# Editing a nanobody against the cytochrome subunit SorB

The target is SorB, the cytochrome subunit of a sulfite dehydrogenase from Pseudomonadota: MKKYLVAAVSVFVFSTQAYAQEQGRELFLTGAKPIACAVCHTLADAGSAGAIGPDLDELKPGKEQILKVMKEGMGAMPSFAQTMSDEERDAVATYVSSVAGQ

The starting binder is a nanobody of 122 residues: QVQLQESGGGLVQAGGSLRLSCAASGTISRVLNVGWYRQAPGKERELVASIILGRIIYYADSVKGRFTISRDNAKNTVYLQMNSLKPEDTAVYYCAVRVALPYDPYGSTTYWGQGTQVTVSS

The two are predicted to dock like this:
Amino acid sequence: MKKYLVAAVSVFVFSTQAYAQEQGRELFLTGAKPIACAVCHTLADAGSAGAIGPDLDELKPGKEQILKVMKEGMGAMPSFAQTMSDEERDAVATYVSSVAGQ
Amino acid sequence: QVQLQESGGGLVQAGGSLRLSCAASGTISRVLNVGWYRQAPGKERELVASIILGRIIYYADSVKGRFTISRDNAKNTVYLQMNSLKPEDTAVYYCAVRVALPYDPYGSTTYWGQGTQVTVSS
Repeated sequence: MKKYLVAAVSVFVFSTQAYAQEQGRELFLTGAKPIACAVCHTLADAGSAGAIGPDLDELKPGKEQILKVMKEGMGAMPSFAQTMSDEERDAVATYVSSVAGQ
Repeated sequence: QVQLQESGGGLVQAGGSLRLSCAASGTISRVLNVGWYRQAPGKERELVASIILGRIIYYADSVKGRFTISRDNAKNTVYLQMNSLKPEDTAVYYCAVRVALPYDPYGSTTYWGQGTQVTVSS
């Protein structure tokens, strides 16, 4: 019984992290509004080659930096504050910060 | 300084059409993005439609197929054609124009209009 509880916790933790990573990647590629991140940004893990904005593998942005820019916009990058939920922005920021520059 | 003036709002019956205009005047730097937002009473402001970098067009799911954003660069005017209007489209509509700041390749600022009321009666 106690060994099942330890195994259940480990499976749950891995499952939720994999789901969040996949959600962030799907938002990056196609789901982000008003525009998918992949249209403008290069990120090798996602297979994107957009050159309108910075190459994220070169920039290697931290999660808090990504969240700030997504909320406020920067230059031609629009604000995502009114088109994506806090959860959706967090998922993208988590994904990008974990894979950029690998 | 950029000043934005919306026009074309008003009262219309459900199923009707309106065309909003947003005329920009003043010293206009390079335009990056243009958009139409709306805010209904008690709700958060939402992006309805935008043109990003002059060519990438976004529509909110609630208006796809009914609304069309366009711009006339010669007149510095952005339009929103609203067809098949529903009572749920009732809101104050704002235009917004995002421009590049001079001397800062990453800098921008957004100008907002004062808003125009659209009321769709059932």

The site lies mostly on target loops, around Lys33 to Ile35 and Gly73 to Pro78. Numbering runs sequentially along each chain, without an antibody scheme. Nothing here is measured: all structures and outcomes are computed. Each trial edits the template, meaning the best design so far.

## The CDRs against the target's Ile35 and Gly75

Would L32F with I56W be a step backward for this binder?

Prediction: No, a large step forward, and this becomes the template. In CDR2, Ile56 touches only the target's Ile35, whereas Trp56 also reaches the target's Val39 and Ile52. In CDR1, Phe32 covers the target's Gly75 and Ala76 just as leucine does. The broader hydrophobic contact of tryptophan is the likelier cause, though the edits arrive together.

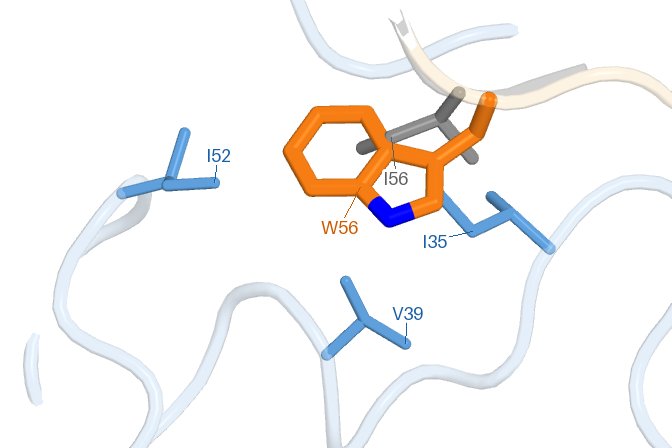
I56W beside the target's Ile35, Val39 and Ile52, with the old side chain gray, the new one orange and target residues blue. Each close-up shows one of several predicted models, with close polar atoms joined by dashes; the text follows the consensus of the predictions, so the two can differ.

What happens to binding when the binder carries Y58F and Y106N?

Prediction: It probably deteriorates sharply. In CDR2, Phe58 keeps tyrosine's contacts with the target's Lys33 and Pro34. In CDR3, Asn106 keeps a backbone hydrogen bond to the target's Gly75 but loses the packing against Met74. That is the visible loss, although the missing hydroxyl at 58 may also matter.

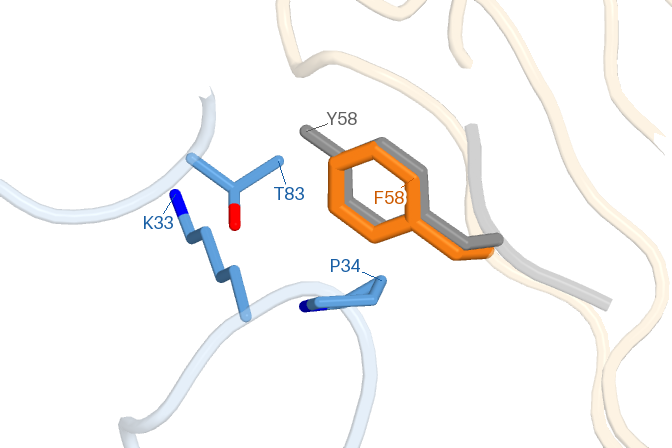
Y58F beside the target's Lys33, Pro34 and Thr83.

Suppose W56I and R98K are introduced. What happens to binding?

Prediction: It decreases greatly. Ile56 gives up the target's Val39 and Ile52, keeping only Ile35. In CDR3, Lys98 preserves arginine's hydrogen bonds to the target backbone at Gly75 and Met77. This again points to tryptophan's reach, without clearing lysine of blame.

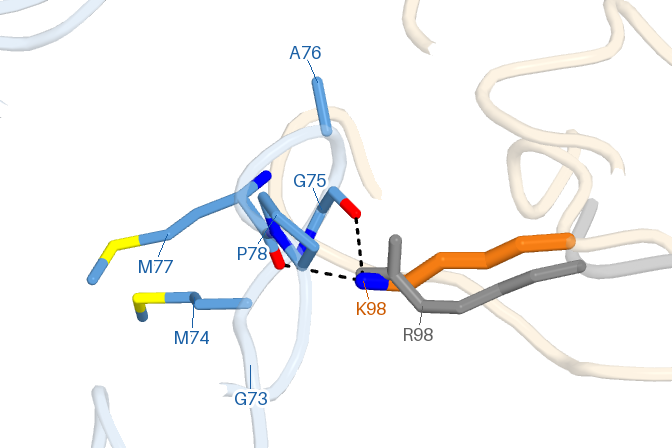
R98K beside the target loop from Gly73 to Pro78.

Is the variant with L53F and R98V a stronger binder than the template, or a weaker one?

Prediction: A weaker one. In CDR2, Phe53 adds the target's Ala76 to leucine's contact with the target's Ile52. Val98, however, is short and has no side-chain donor, so arginine's bonds to the target's Gly75 and Met77 disappear. Their loss plausibly outweighs the added packing.

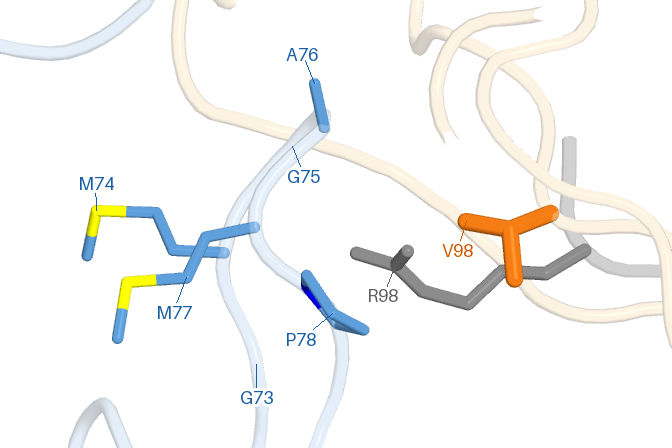
R98V beside the target loop from Gly73 to Pro78.

## CDR2 near the target's Pro34, CDR3 near Met74

Would L53I with Y58M set the binder back?

Prediction: Yes, binding worsens greatly. In the template, Leu53 rests on the target's Ile52, and Tyr58 on its Lys33 and Pro34. The variant has no reliable modelled placement, so its contacts cannot explain the result.

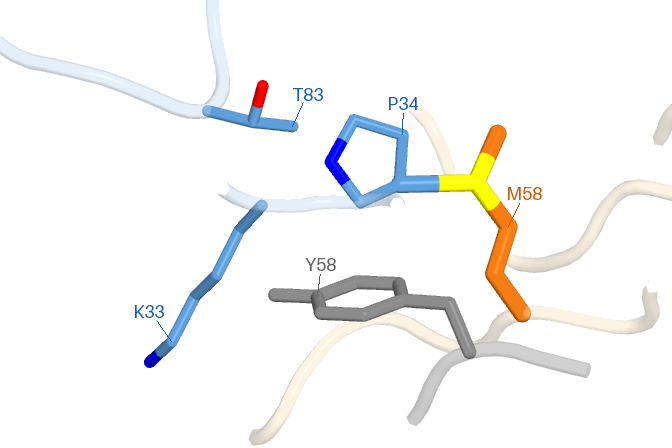
Y58M beside the target's Lys33, Pro34 and Thr83.

How does binding respond to I52W and G107L?

Prediction: It probably falls steeply. The binder's Ile52 normally sits against the target's Pro34 and Ile35, while Gly107 in CDR3 grazes Gly75. Both replacements add bulk and might crowd the interface, but the variant's position is too uncertain to tell.

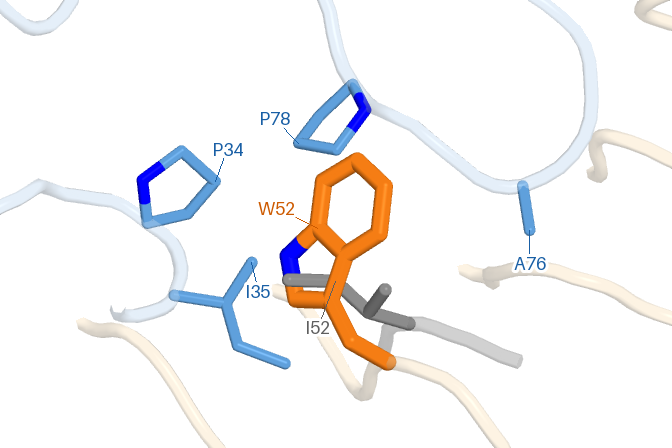
The binder's I52W beside the target's Pro34, Ile35, Ala76 and Pro78.

If Y106S is introduced alone, what happens to binding?

Prediction: It decreases. Ser106 retains the backbone hydrogen bond to the target's Gly75 but loses contact with Met74. Aromatic rings pack well against methionine, and this lone edit suggests that the ring contributes something the backbone bond cannot replace.

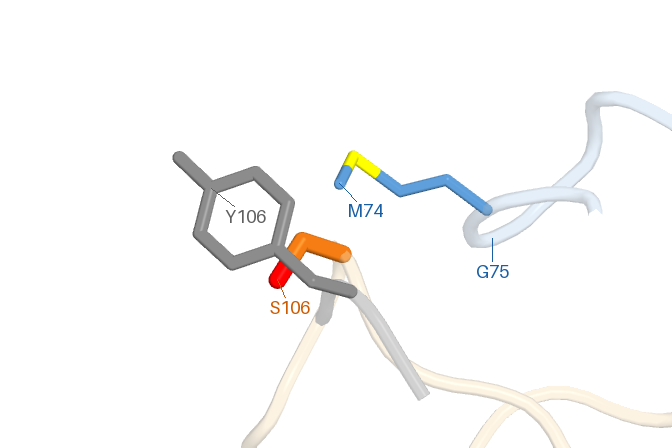
Y106S beside the target's Met74 and Gly75.

## CDR1 and its neighbours around the target's Gly75 and Lys33

Which better describes the variant with F32L and G107R: stronger than the template, or weaker?

Prediction: Weaker. Leu32 covers the target's Gly75 and Ala76 as phenylalanine does, and Arg107, like glycine, only brushes Gly75. The contacts offer no explanation, though replacing a flexible glycine could strain CDR3.

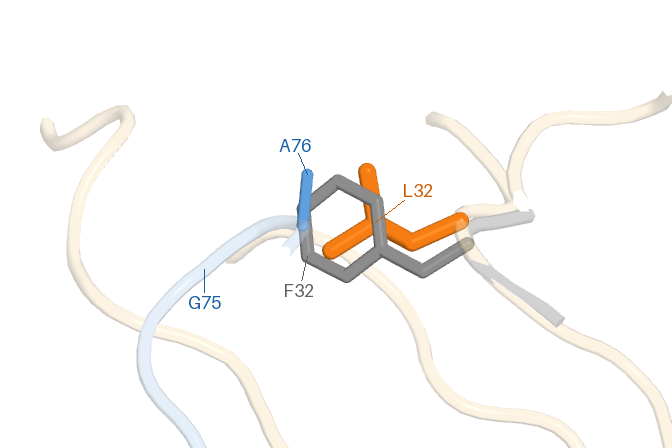
F32L beside the target's Gly75 and Ala76.

Would Y106R with S108G be a step backward?

Prediction: Yes, binding worsens. Arg106 keeps the backbone bond to the target's Gly75 but, like asparagine and serine, misses Met74. Position 108 in CDR3 stays marginal with either residue. The binder's Arg98 also loses its bond to the target's Met77, so several changes may contribute.

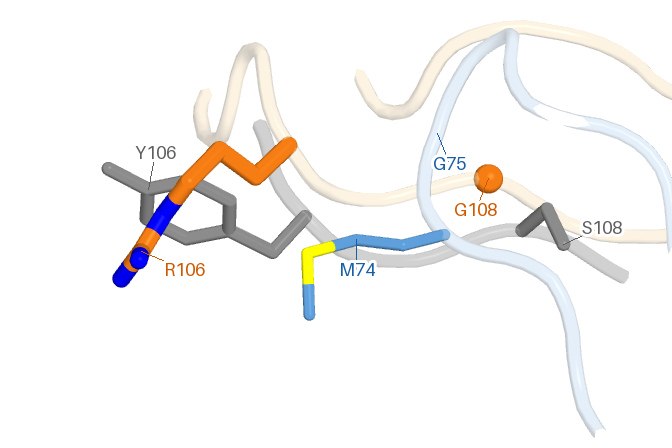
Y106R and S108G beside the target's Met74 and Gly75.

What happens to binding when the binder carries F32Y and Y58D?

Prediction: It probably deteriorates sharply. Tyr32 keeps the contacts with the target's Gly75 and Ala76. Asp58 still touches the target's Pro34 and trades packing on Lys33 for a salt bridge, while the binder's Lys64 now lies near that same positive charge. An exposed ion pair may be a poor substitute for the ring.

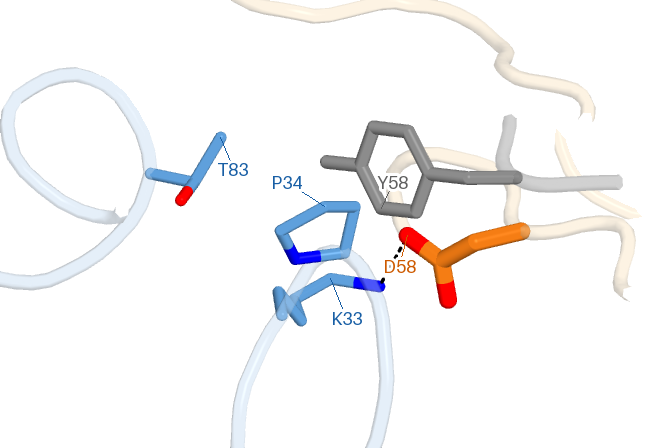
Y58D beside the target's Lys33, Pro34 and Thr83.

Suppose F32L and N33I go in together. What happens to binding?

Prediction: It increases, and this becomes the template. Leu32, the starting residue, keeps the contacts with the target's Gly75 and Ala76. The binder's Asn33 has no consistent partner in the outgoing template, whereas Ile33 packs against the target's Pro78, which the binder's Ile52 now reaches too. Nonpolar cover for that proline is a plausible cause, although N33I is not tested alone.

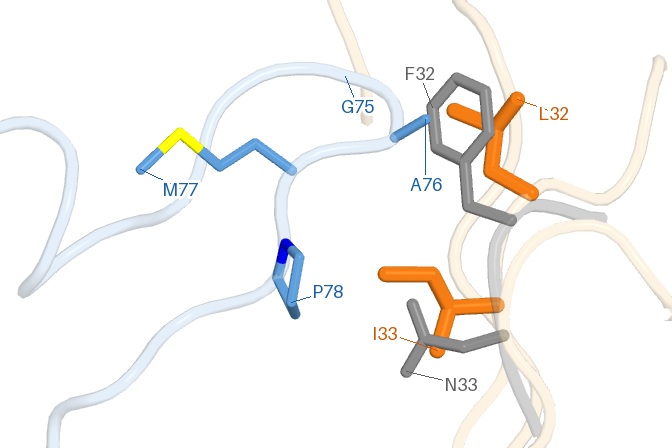
F32L and N33I beside the target's Gly75, Ala76, Met77 and Pro78.

## CDR2 and CDR3 around the target's Pro34 and Ala76

Is the variant with Y58F and R98P stronger than the template, or weaker?

Prediction: Much weaker. In this template, Tyr58 touches the target's Lys33, Pro34 and Thr83, and Arg98 bonds to the target backbone at Glu72, Gly75 and Met77. Proline cannot donate those bonds and may distort CDR3, but no dependable model of the complex emerges to confirm this.

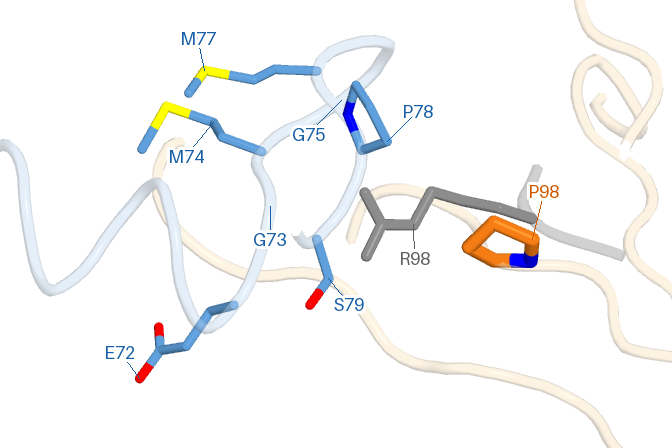
R98P, overlaid on the template's pose, beside the target's Glu72 to Gly75 and Met77 to Ser79.

Would Y58N be a step backward?

Prediction: Yes, binding worsens greatly. Asn58 keeps the target's Pro34 but loses Lys33 and Thr83, and the salt bridge from the binder's Asp61 to the target's Lys33 also goes. New framework hydrogen bonds to the target's Gln82 do not compensate. This single edit suggests that tyrosine's broad side chain supports this whole patch.

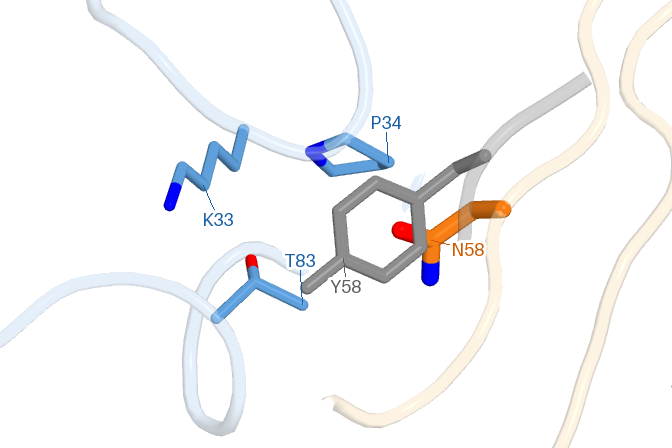
Y58N beside the target's Lys33, Pro34 and Thr83.

How does binding respond to L53Y and S108N?

Prediction: It probably drops steeply. The template's Leu53 rests on the target's Ala76, and Ser108 hardly reaches Gly75. Both replacements are larger, but the variant cannot be placed with confidence, so the cause stays open.

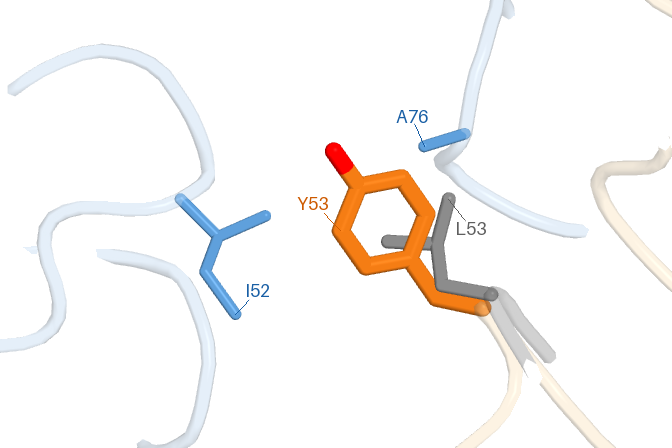
L53Y beside the target's Ile52 and Ala76.

If S50L is introduced, what happens to binding?

Prediction: It increases, and this becomes the template. In CDR2, Ser50 only skims the target's Pro34, whereas Leu50 packs against it, probably filling a gap with nonpolar surface. The binder's Ile33 gains the target's Ala76, and framework residues Arg45 and Leu47 form backbone bonds to Gln82. A few contacts lapse, including Arg98's bond to the target's Glu72.

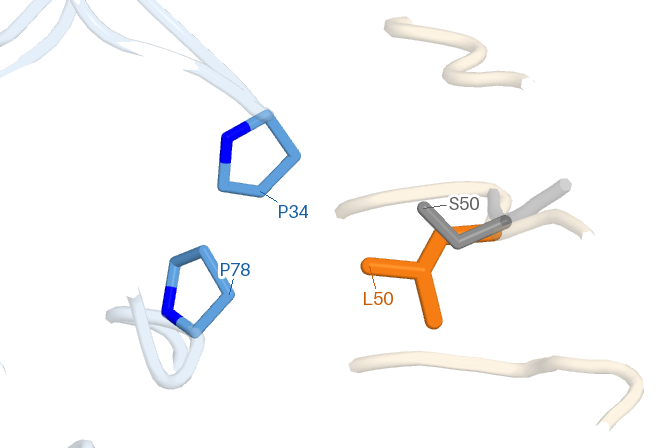
S50L beside the target's Pro34 and Pro78.

Which better describes the variant with L53D and S108P: stronger than the template, or weaker?

Prediction: Much weaker. Asp53 puts a charge where leucine meets the target's nonpolar Ala76, and Pro108 constrains the backbone where serine lies at the fringe of Gly75. Either could hurt, and the modelled complex is too uncertain to say which.

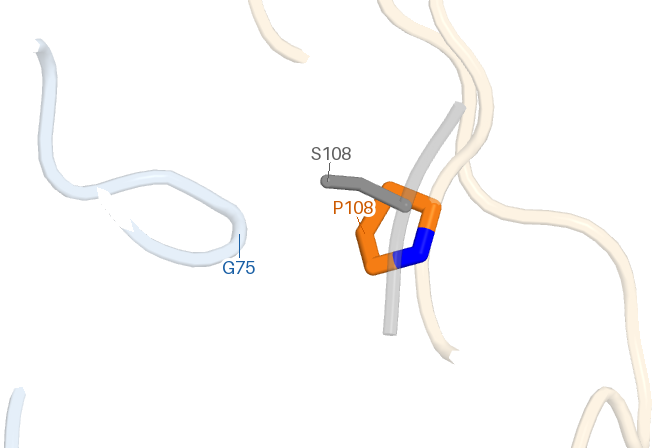
S108P, overlaid on the template's pose, beside the target's Gly75.

## What this target wants from a binder

The best design overall carries N33I, S50L and I56W. It is predicted to bind far better than the start, with a confidently modelled interface: QVQLQESGGGLVQAGGSLRLSCAASGTISRVLIVGWYRQAPGKERELVALIILGRWIYYADSVKGRFTISRDNAKNTVYLQMNSLKPEDTAVYYCAVRVALPYDPYGSTTYWGQGTQVTVSS

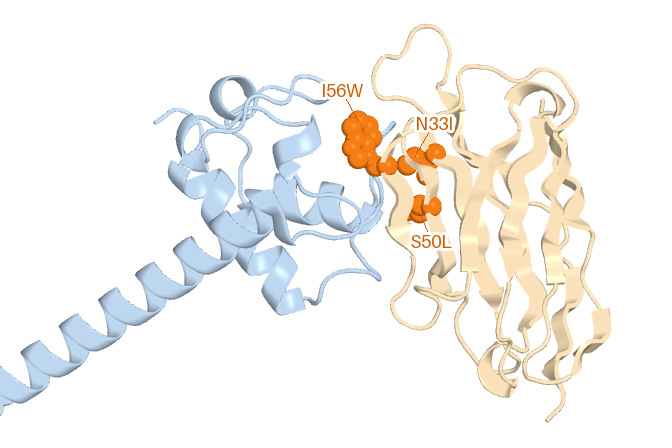
The final complex, with the target pale blue, the binder pale orange and side chains that differ from the start as orange spheres.

The predictions favor hydrophobic cover for the target's loops: tryptophan at binder position 56 for the target's Ile35, Val39 and Ile52, leucine at 50 for Pro34, and isoleucine at 33 for Ala76 and Pro78. The binder's Leu32, Ile52 and Leu53 complete that surface.

They also favor keeping the binder's Tyr58 against the target's Lys33, Pro34 and Thr83, and Tyr106 against Met74. Position 98 appears to need a long hydrogen-bond donor, with arginine the best supported, to reach the target backbone at Gly75 and Met77.

The clearest changes to avoid are small polar replacements for either tyrosine. Variants with bulk at binder positions 52 or 107, proline at 98 or 108, or any replacement of Leu53 are also predicted to fare worse, although each of those edits is tested only alongside another.